# Tuning a minibinder against Pol poly from Labeo rohita

The binder covered a mostly helical surface of its target, a sequence from Pol poly of Labeo rohita that may represent a single domain. Hydrophobic side chains shared this surface with polar and acidic ones, and the 77-residue minibinder met them with its second and third helices.

Target sequence: MLKVFDRSVYGHEASRQLATLRQGRRSAADFAIEFCTLAATCEWNEPALTARFLEGLTGEIKEEILARDLPSSLDQLVEMGYSPLQIL

Starting binder: MSSKKKKEKKLSPKELLEKYPDLIYRIFSISLYLAIAEARLSGKEDPKYIAEVAKQMLERAFQVAQPIAEAEAKEEQ

All structures and binding effects described here were computed, and only experiments could confirm them. Each variant was made by mutating the running best binder and was then compared with it.

## 1. p.Leu34Gln

In helix 2, p.Leu34Gln was strongly disfavored by the calculation. Leucine had rested against target Ala28 and Phe53, whereas the glutamine variant could not be placed reliably. Putting a polar amide on this hydrophobic patch probably cost hydration without offering compensating hydrogen bonds.

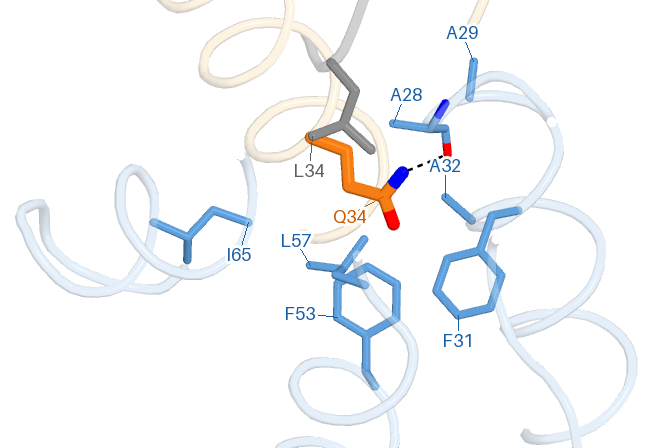
The p.Leu34Gln site, with the old side chain gray, the new one orange, and target residues including Ala28 and Phe53 blue. Here and below, any dashes link polar atoms that lie close in one sampled model; the description keeps to bonds found in a majority of the models.

## 2. p.Glu38Gln

Predicted binding was reduced by p.Glu38Gln, a turn further along helix 2. Glutamate had touched target Ser27, Ala28 and Ile61 and hydrogen-bonded to the Ala28 backbone. A neutral amide may be a poorer partner for that backbone, although no dependable model of the variant complex was available to show this.

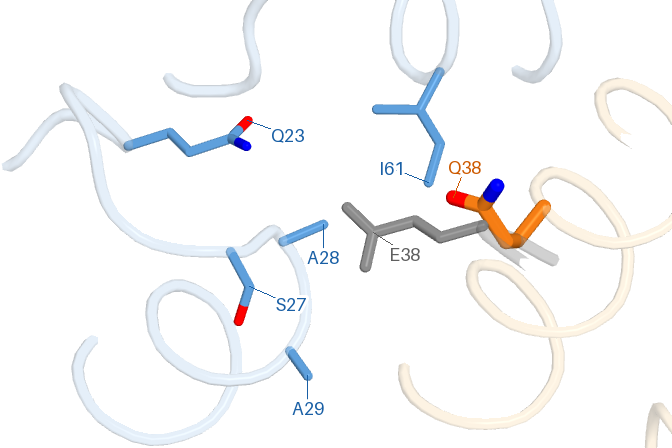
The p.Glu38Gln site with target Ser27, Ala28 and Ile61.

## 3. p.Val64Ser

The helix 3 mutation p.Val64Ser was computed to be favorable and entered the running best. Valine had leaned against target Thr37; serine kept that contact and added a hydrogen bond. Either the new bond or the removal of a branched hydrophobic group beside the threonine could have contributed.

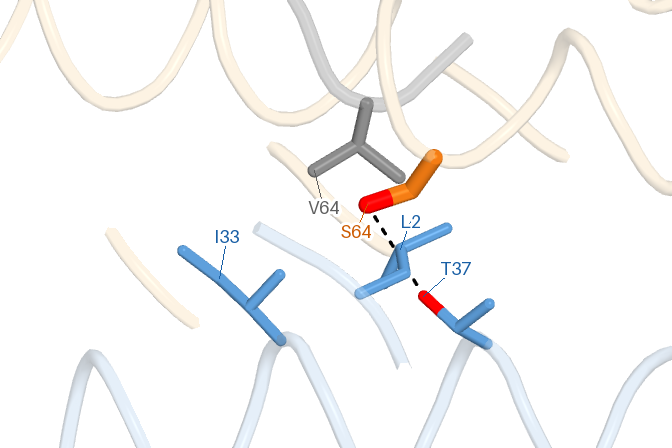
The p.Val64Ser site with target Leu2, Ile33 and Thr37.

## 4. p.Ser64Asn/p.Pro67Tyr

The helix 3 pair p.Ser64Asn/p.Pro67Tyr outperformed the running best in silico, and both mutations were carried forward. Asparagine retained the hydrogen bond to target Thr37 without serine's packing, while binder Met57 lost contact with target Ile33. Neither proline nor tyrosine at position 67 steadily engaged the target in this comparison. Replacing proline may have helped the helix, but the gain could not be assigned to either mutation.

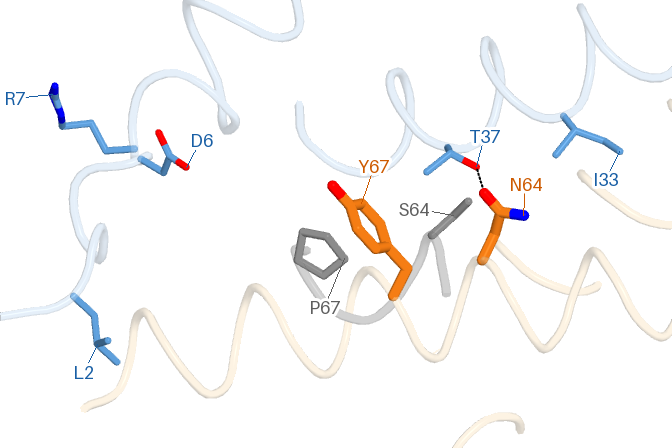
The p.Ser64Asn/p.Pro67Tyr sites with target Leu2, Asp6, Arg7, Ile33 and Thr37.

## 5. p.Glu75Ala

Near the end of helix 3, p.Glu75Ala left predicted binding essentially unchanged and was not kept. Glutamate had only grazed target Tyr10, and alanine found no lasting partner, suggesting that the side chain had contributed little. Elsewhere, binder Tyr33 gained contact with target Pro84.

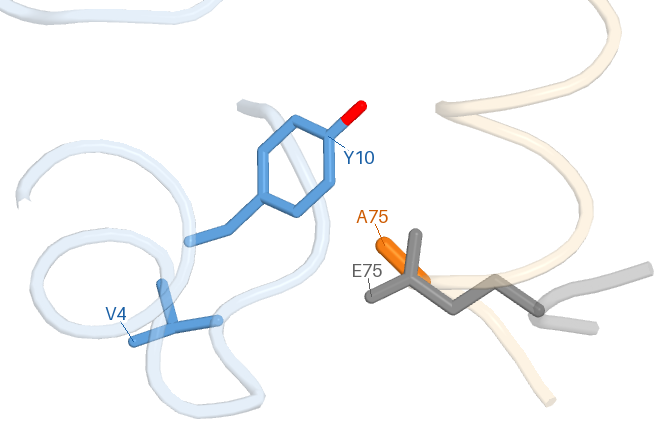
The p.Glu75Ala site with target Val4 and Tyr10.

## 6. p.Ile27Val

The helix 2 variant p.Ile27Val underperformed in silico. Valine still met target Ile33, as isoleucine had, but binder Leu23 lost its contact with target Ala40. Isoleucine's extra carbon may have supported the fit of this stretch of helix.

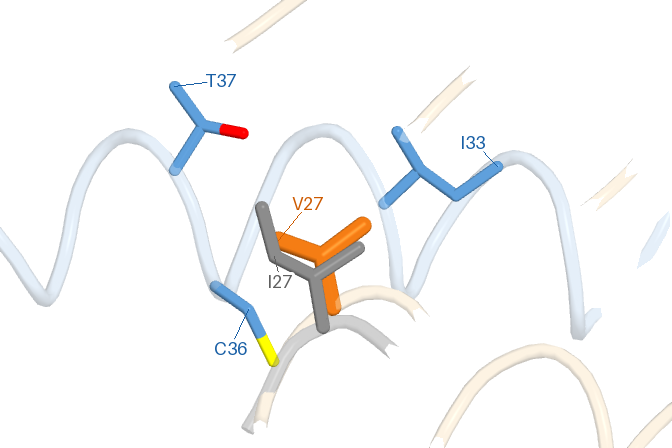
The p.Ile27Val site with target Ile33, Cys36 and Thr37.

## 7. p.Arg26Val

With p.Arg26Val in helix 2, predicted binding was sharply reduced. Arginine had lain against target Cys36 and Leu74 while forming salt bridges with Glu46 and Asp75. Valine kept only the Cys36 contact, and binder Ile30 and Tyr33 parted from target Val78 and Gly81, respectively. A short, neutral side chain apparently lacked both the reach and the charge for this acidic site.

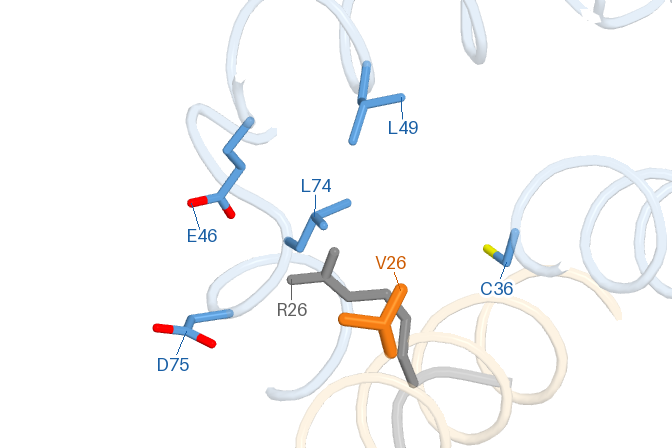
The p.Arg26Val site with target Cys36, Glu46, Leu74 and Asp75.

## 8. p.Arg26Lys

At the same position, p.Arg26Lys was computed to be unfavorable. Lysine preserved the salt bridges to target Glu46 and Asp75 but lost arginine's packing against Cys36 and Leu74. Binder Ile30 also left target Leu74, although binder Tyr67 reached target Val4 and Phe5. Positive charge alone therefore seemed insufficient; arginine's broad, flat guanidinium group probably mattered for its shape too.

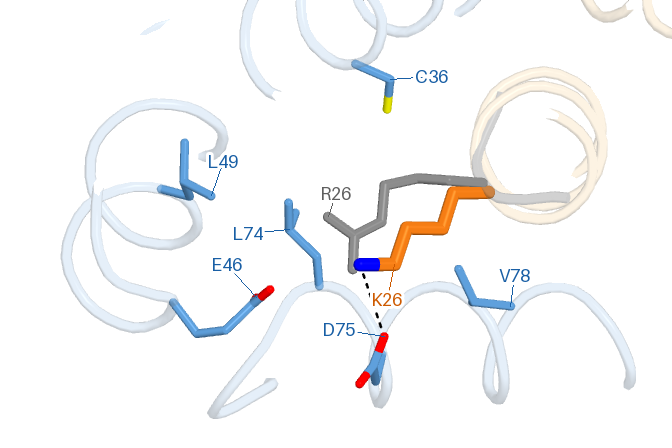
The p.Arg26Lys site with target Cys36, Glu46, Leu74 and Asp75.

## 9. p.Glu75Arg

The charge reversal p.Glu75Arg in helix 3 was computed to be roughly neutral, so the running best stood. Arginine settled against target Tyr10, which glutamate had merely brushed, but also approached the positive charge of target Arg7. These effects may have canceled, or this position may simply have mattered little.

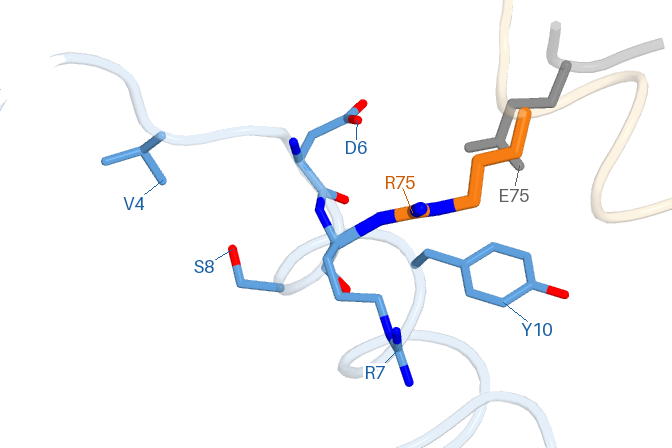
The p.Glu75Arg site with target Arg7 and Tyr10.

## 10. p.Arg60Tyr

The helix 3 variant p.Arg60Tyr underperformed by a wide margin in silico. Tyrosine maintained arginine's contact with target Ile33, but the salt bridge to target Asp30 disappeared and the binder shifted on the surface. That charge pair probably helped set the binder's orientation, though the bulky ring could also have displaced it.

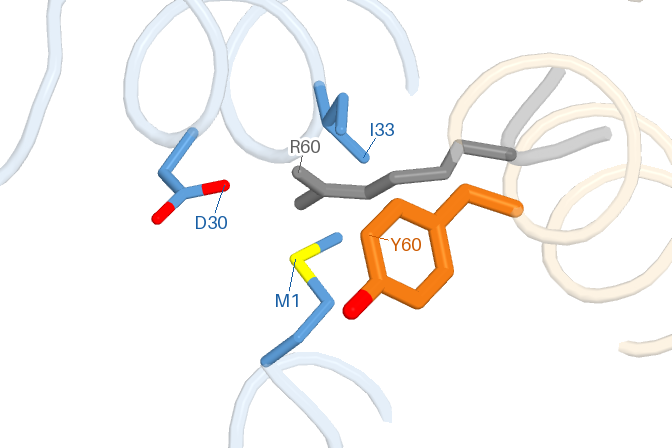
The p.Arg60Tyr site with target Met1, Asp30 and Ile33.

## 11. p.Ile30Val

Predicted binding was about the same after p.Ile30Val in helix 2, and isoleucine was retained. It had contacted target Phe53, Leu74 and Val78; valine met Cys36 and Val78, while binder Met57 regained target Ile33. The rearranged packing may have compensated for the smaller side chain.

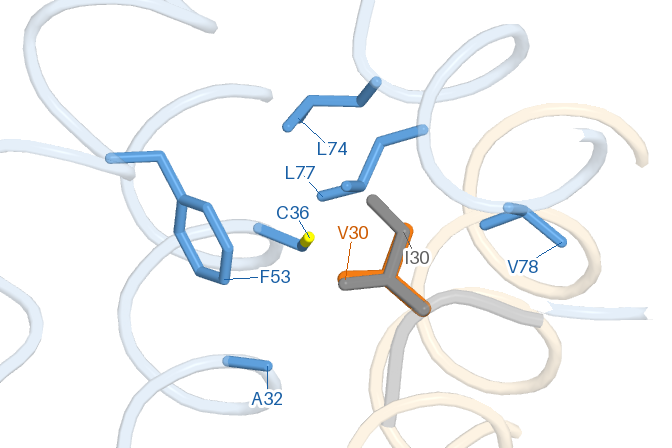
The p.Ile30Val site with target Cys36, Phe53, Leu74 and Val78.

## 12. p.Leu34Val

The calculation disfavored p.Leu34Val in helix 2. Both residues touched target Ala28, Ala29 and Phe53, and binder Ile30 and Met57 even gained target Cys36 and Ala29, respectively. The contacts thus did not explain the result. Taken with the glutamine variant, it suggested that leucine's shape mattered as well as its hydrophobicity.

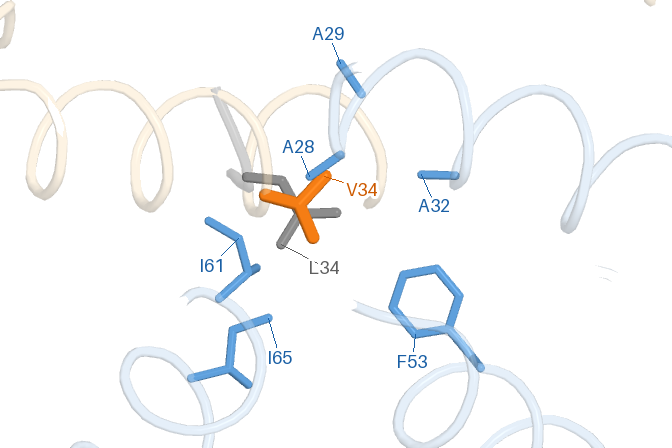
The p.Leu34Val site with target Ala28, Ala29 and Phe53.

## 13. p.Tyr33Gln/p.Glu72Lys

Spanning helices 2 and 3, p.Tyr33Gln/p.Glu72Lys reduced predicted binding. Tyrosine had covered target Ile65, Leu77 and Gly81, whereas glutamine met Tyr82 instead. Binder position 72 had no stable target partner before or after, and binder Met57 picked up target Ile33. Loss of the aromatic ring was a plausible cause, but neither mutation was tested alone.

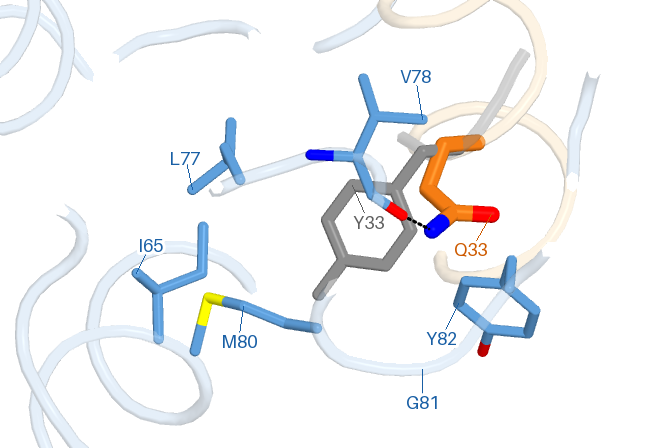
The p.Tyr33Gln site with target Ile65, Leu77, Gly81 and Tyr82.

## 14. p.Ile27Val/p.Ser29Asn

The helix 2 combination p.Ile27Val/p.Ser29Asn was computed to be unfavorable. Binder position 27 stayed against target Ile33, while asparagine only skimmed target Val78, where serine had nestled. Since p.Ile27Val had already underperformed alone, the effect of asparagine remained uncertain.

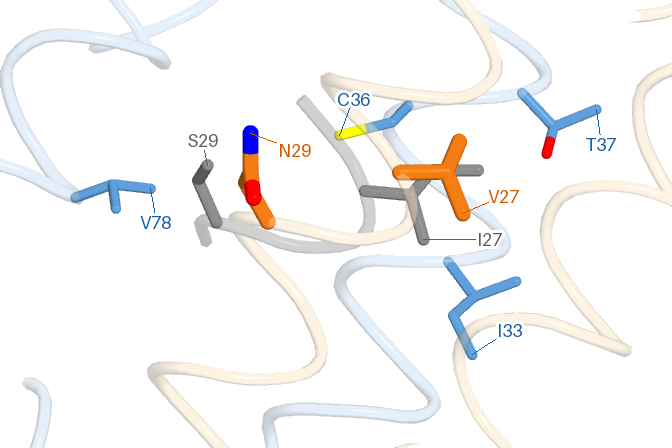
The p.Ile27Val/p.Ser29Asn sites with target Ile33, Cys36, Thr37 and Val78.

## 15. p.Asn64Gly

In helix 3, p.Asn64Gly performed about as well as the running best in silico and was not adopted. The hydrogen bond to target Thr37 gave way to a glancing contact, and binder Met57 gained target Ile33. The bond thus appeared dispensable, so the earlier benefit of serine may have owed more to removing valine.

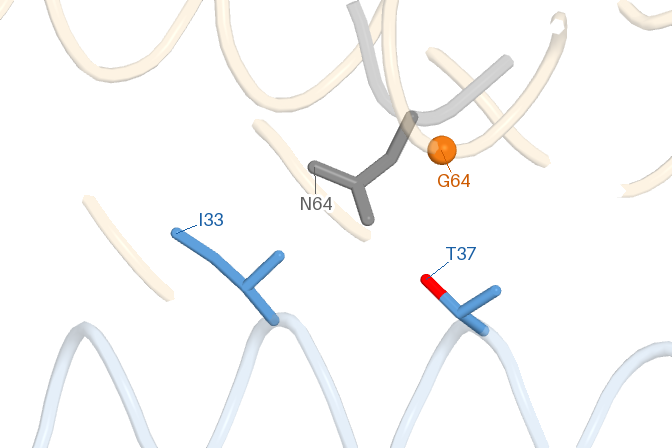
The p.Asn64Gly site with target Ile33 and Thr37.

## 16. p.Ala37Leu

The calculation favored p.Ala37Leu in helix 2, and this variant became the running best. Alanine had scarcely reached target Ile61; leucine lay against both Ile61 and Glu64, while binder Leu41 gave up its own contact with Ile61. The larger side chain probably filled spare space, covering the isoleucine and the nonpolar stem of the glutamate.

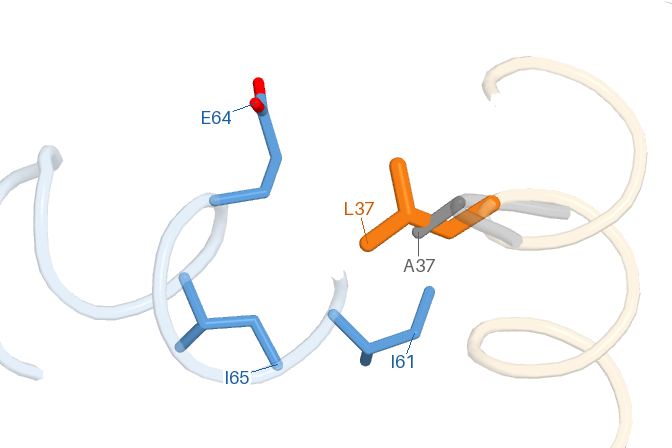
The p.Ala37Leu site with target Ile61, Glu64 and Ile65.

## 17. p.Ser29Asp

Also in helix 2, p.Ser29Asp underperformed in silico. In the running best, binder Ser29 and Tyr33 had made backbone hydrogen bonds with target Tyr82. These were lost, and aspartate sat against target Val78. New contacts from binder Ile36 and Arg40 to target Leu85, and from binder Leu41 to target Ile61, did not compensate. A charge beside hydrophobic valine may have disturbed the local fit.

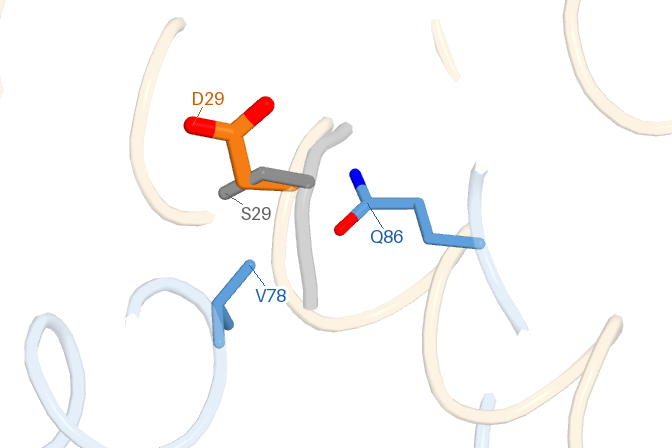
The p.Ser29Asp site with target Val78 and Gln86.

## 18. p.Tyr67Lys/p.Glu75Ala

The helix 3 pair p.Tyr67Lys/p.Glu75Ala made no clear difference to predicted binding and was left behind. Tyrosine had rested on target Phe5, and glutamate had lightly touched target Arg7 and Ser8. Neither replacement held a steady contact, suggesting that these peripheral interactions added little.

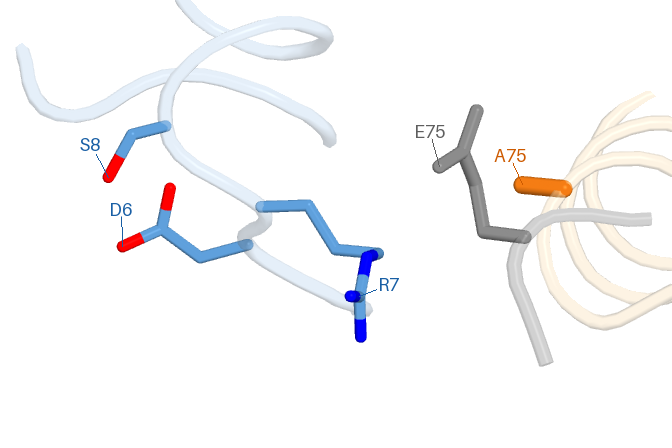
The p.Glu75Ala site with target Asp6, Arg7 and Ser8.

## The resulting design

The best design overall was variant 16, which carried p.Ala37Leu/p.Val64Asn/p.Pro67Tyr relative to the start. It far outperformed the starting binder in silico, and its interface was predicted with confidence.

Final binder: MSSKKKKEKKLSPKELLEKYPDLIYRIFSISLYLAILEARLSGKEDPKYIAEVAKQMLERAFQNAQYIAEAEAKEEQ

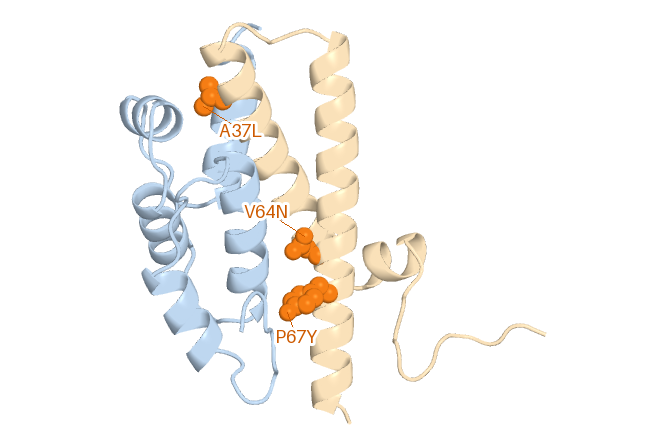
The whole final complex, with the target pale blue, the binder pale orange, and side chains that differ from the start as orange spheres.

## What this target wants from a binder

The predictions favored a hydrophobic face on binder helix 2: Ile27 against target Ile33, Leu34 against target Ala28, Ala29 and Phe53, and Leu37 against target Ile61 and Glu64. Binder position 30 accepted isoleucine or valine. Tyrosine seemed worth keeping at position 33, though that evidence came from a paired mutation.

They also favored arginine facing the target's acids, with binder Arg26 bridging to target Glu46 and Asp75, and binder Arg60 to target Asp30. Further along helix 3, the requirements loosened. Serine was preferred to valine at binder position 64, asparagine and glycine were comparable there, and positions 67 and 75 tolerated quite different side chains.

In the binder, the calculations argued most strongly against glutamine at position 34, valine at 26 and tyrosine at 60. They also disfavored aspartate at 29 and several seemingly conservative substitutions: lysine at 26, valine at 27 or 34, and glutamine for Glu38. At the central positions, predicted binding appeared to depend on side-chain length and shape as well as on charge and hydrophobicity.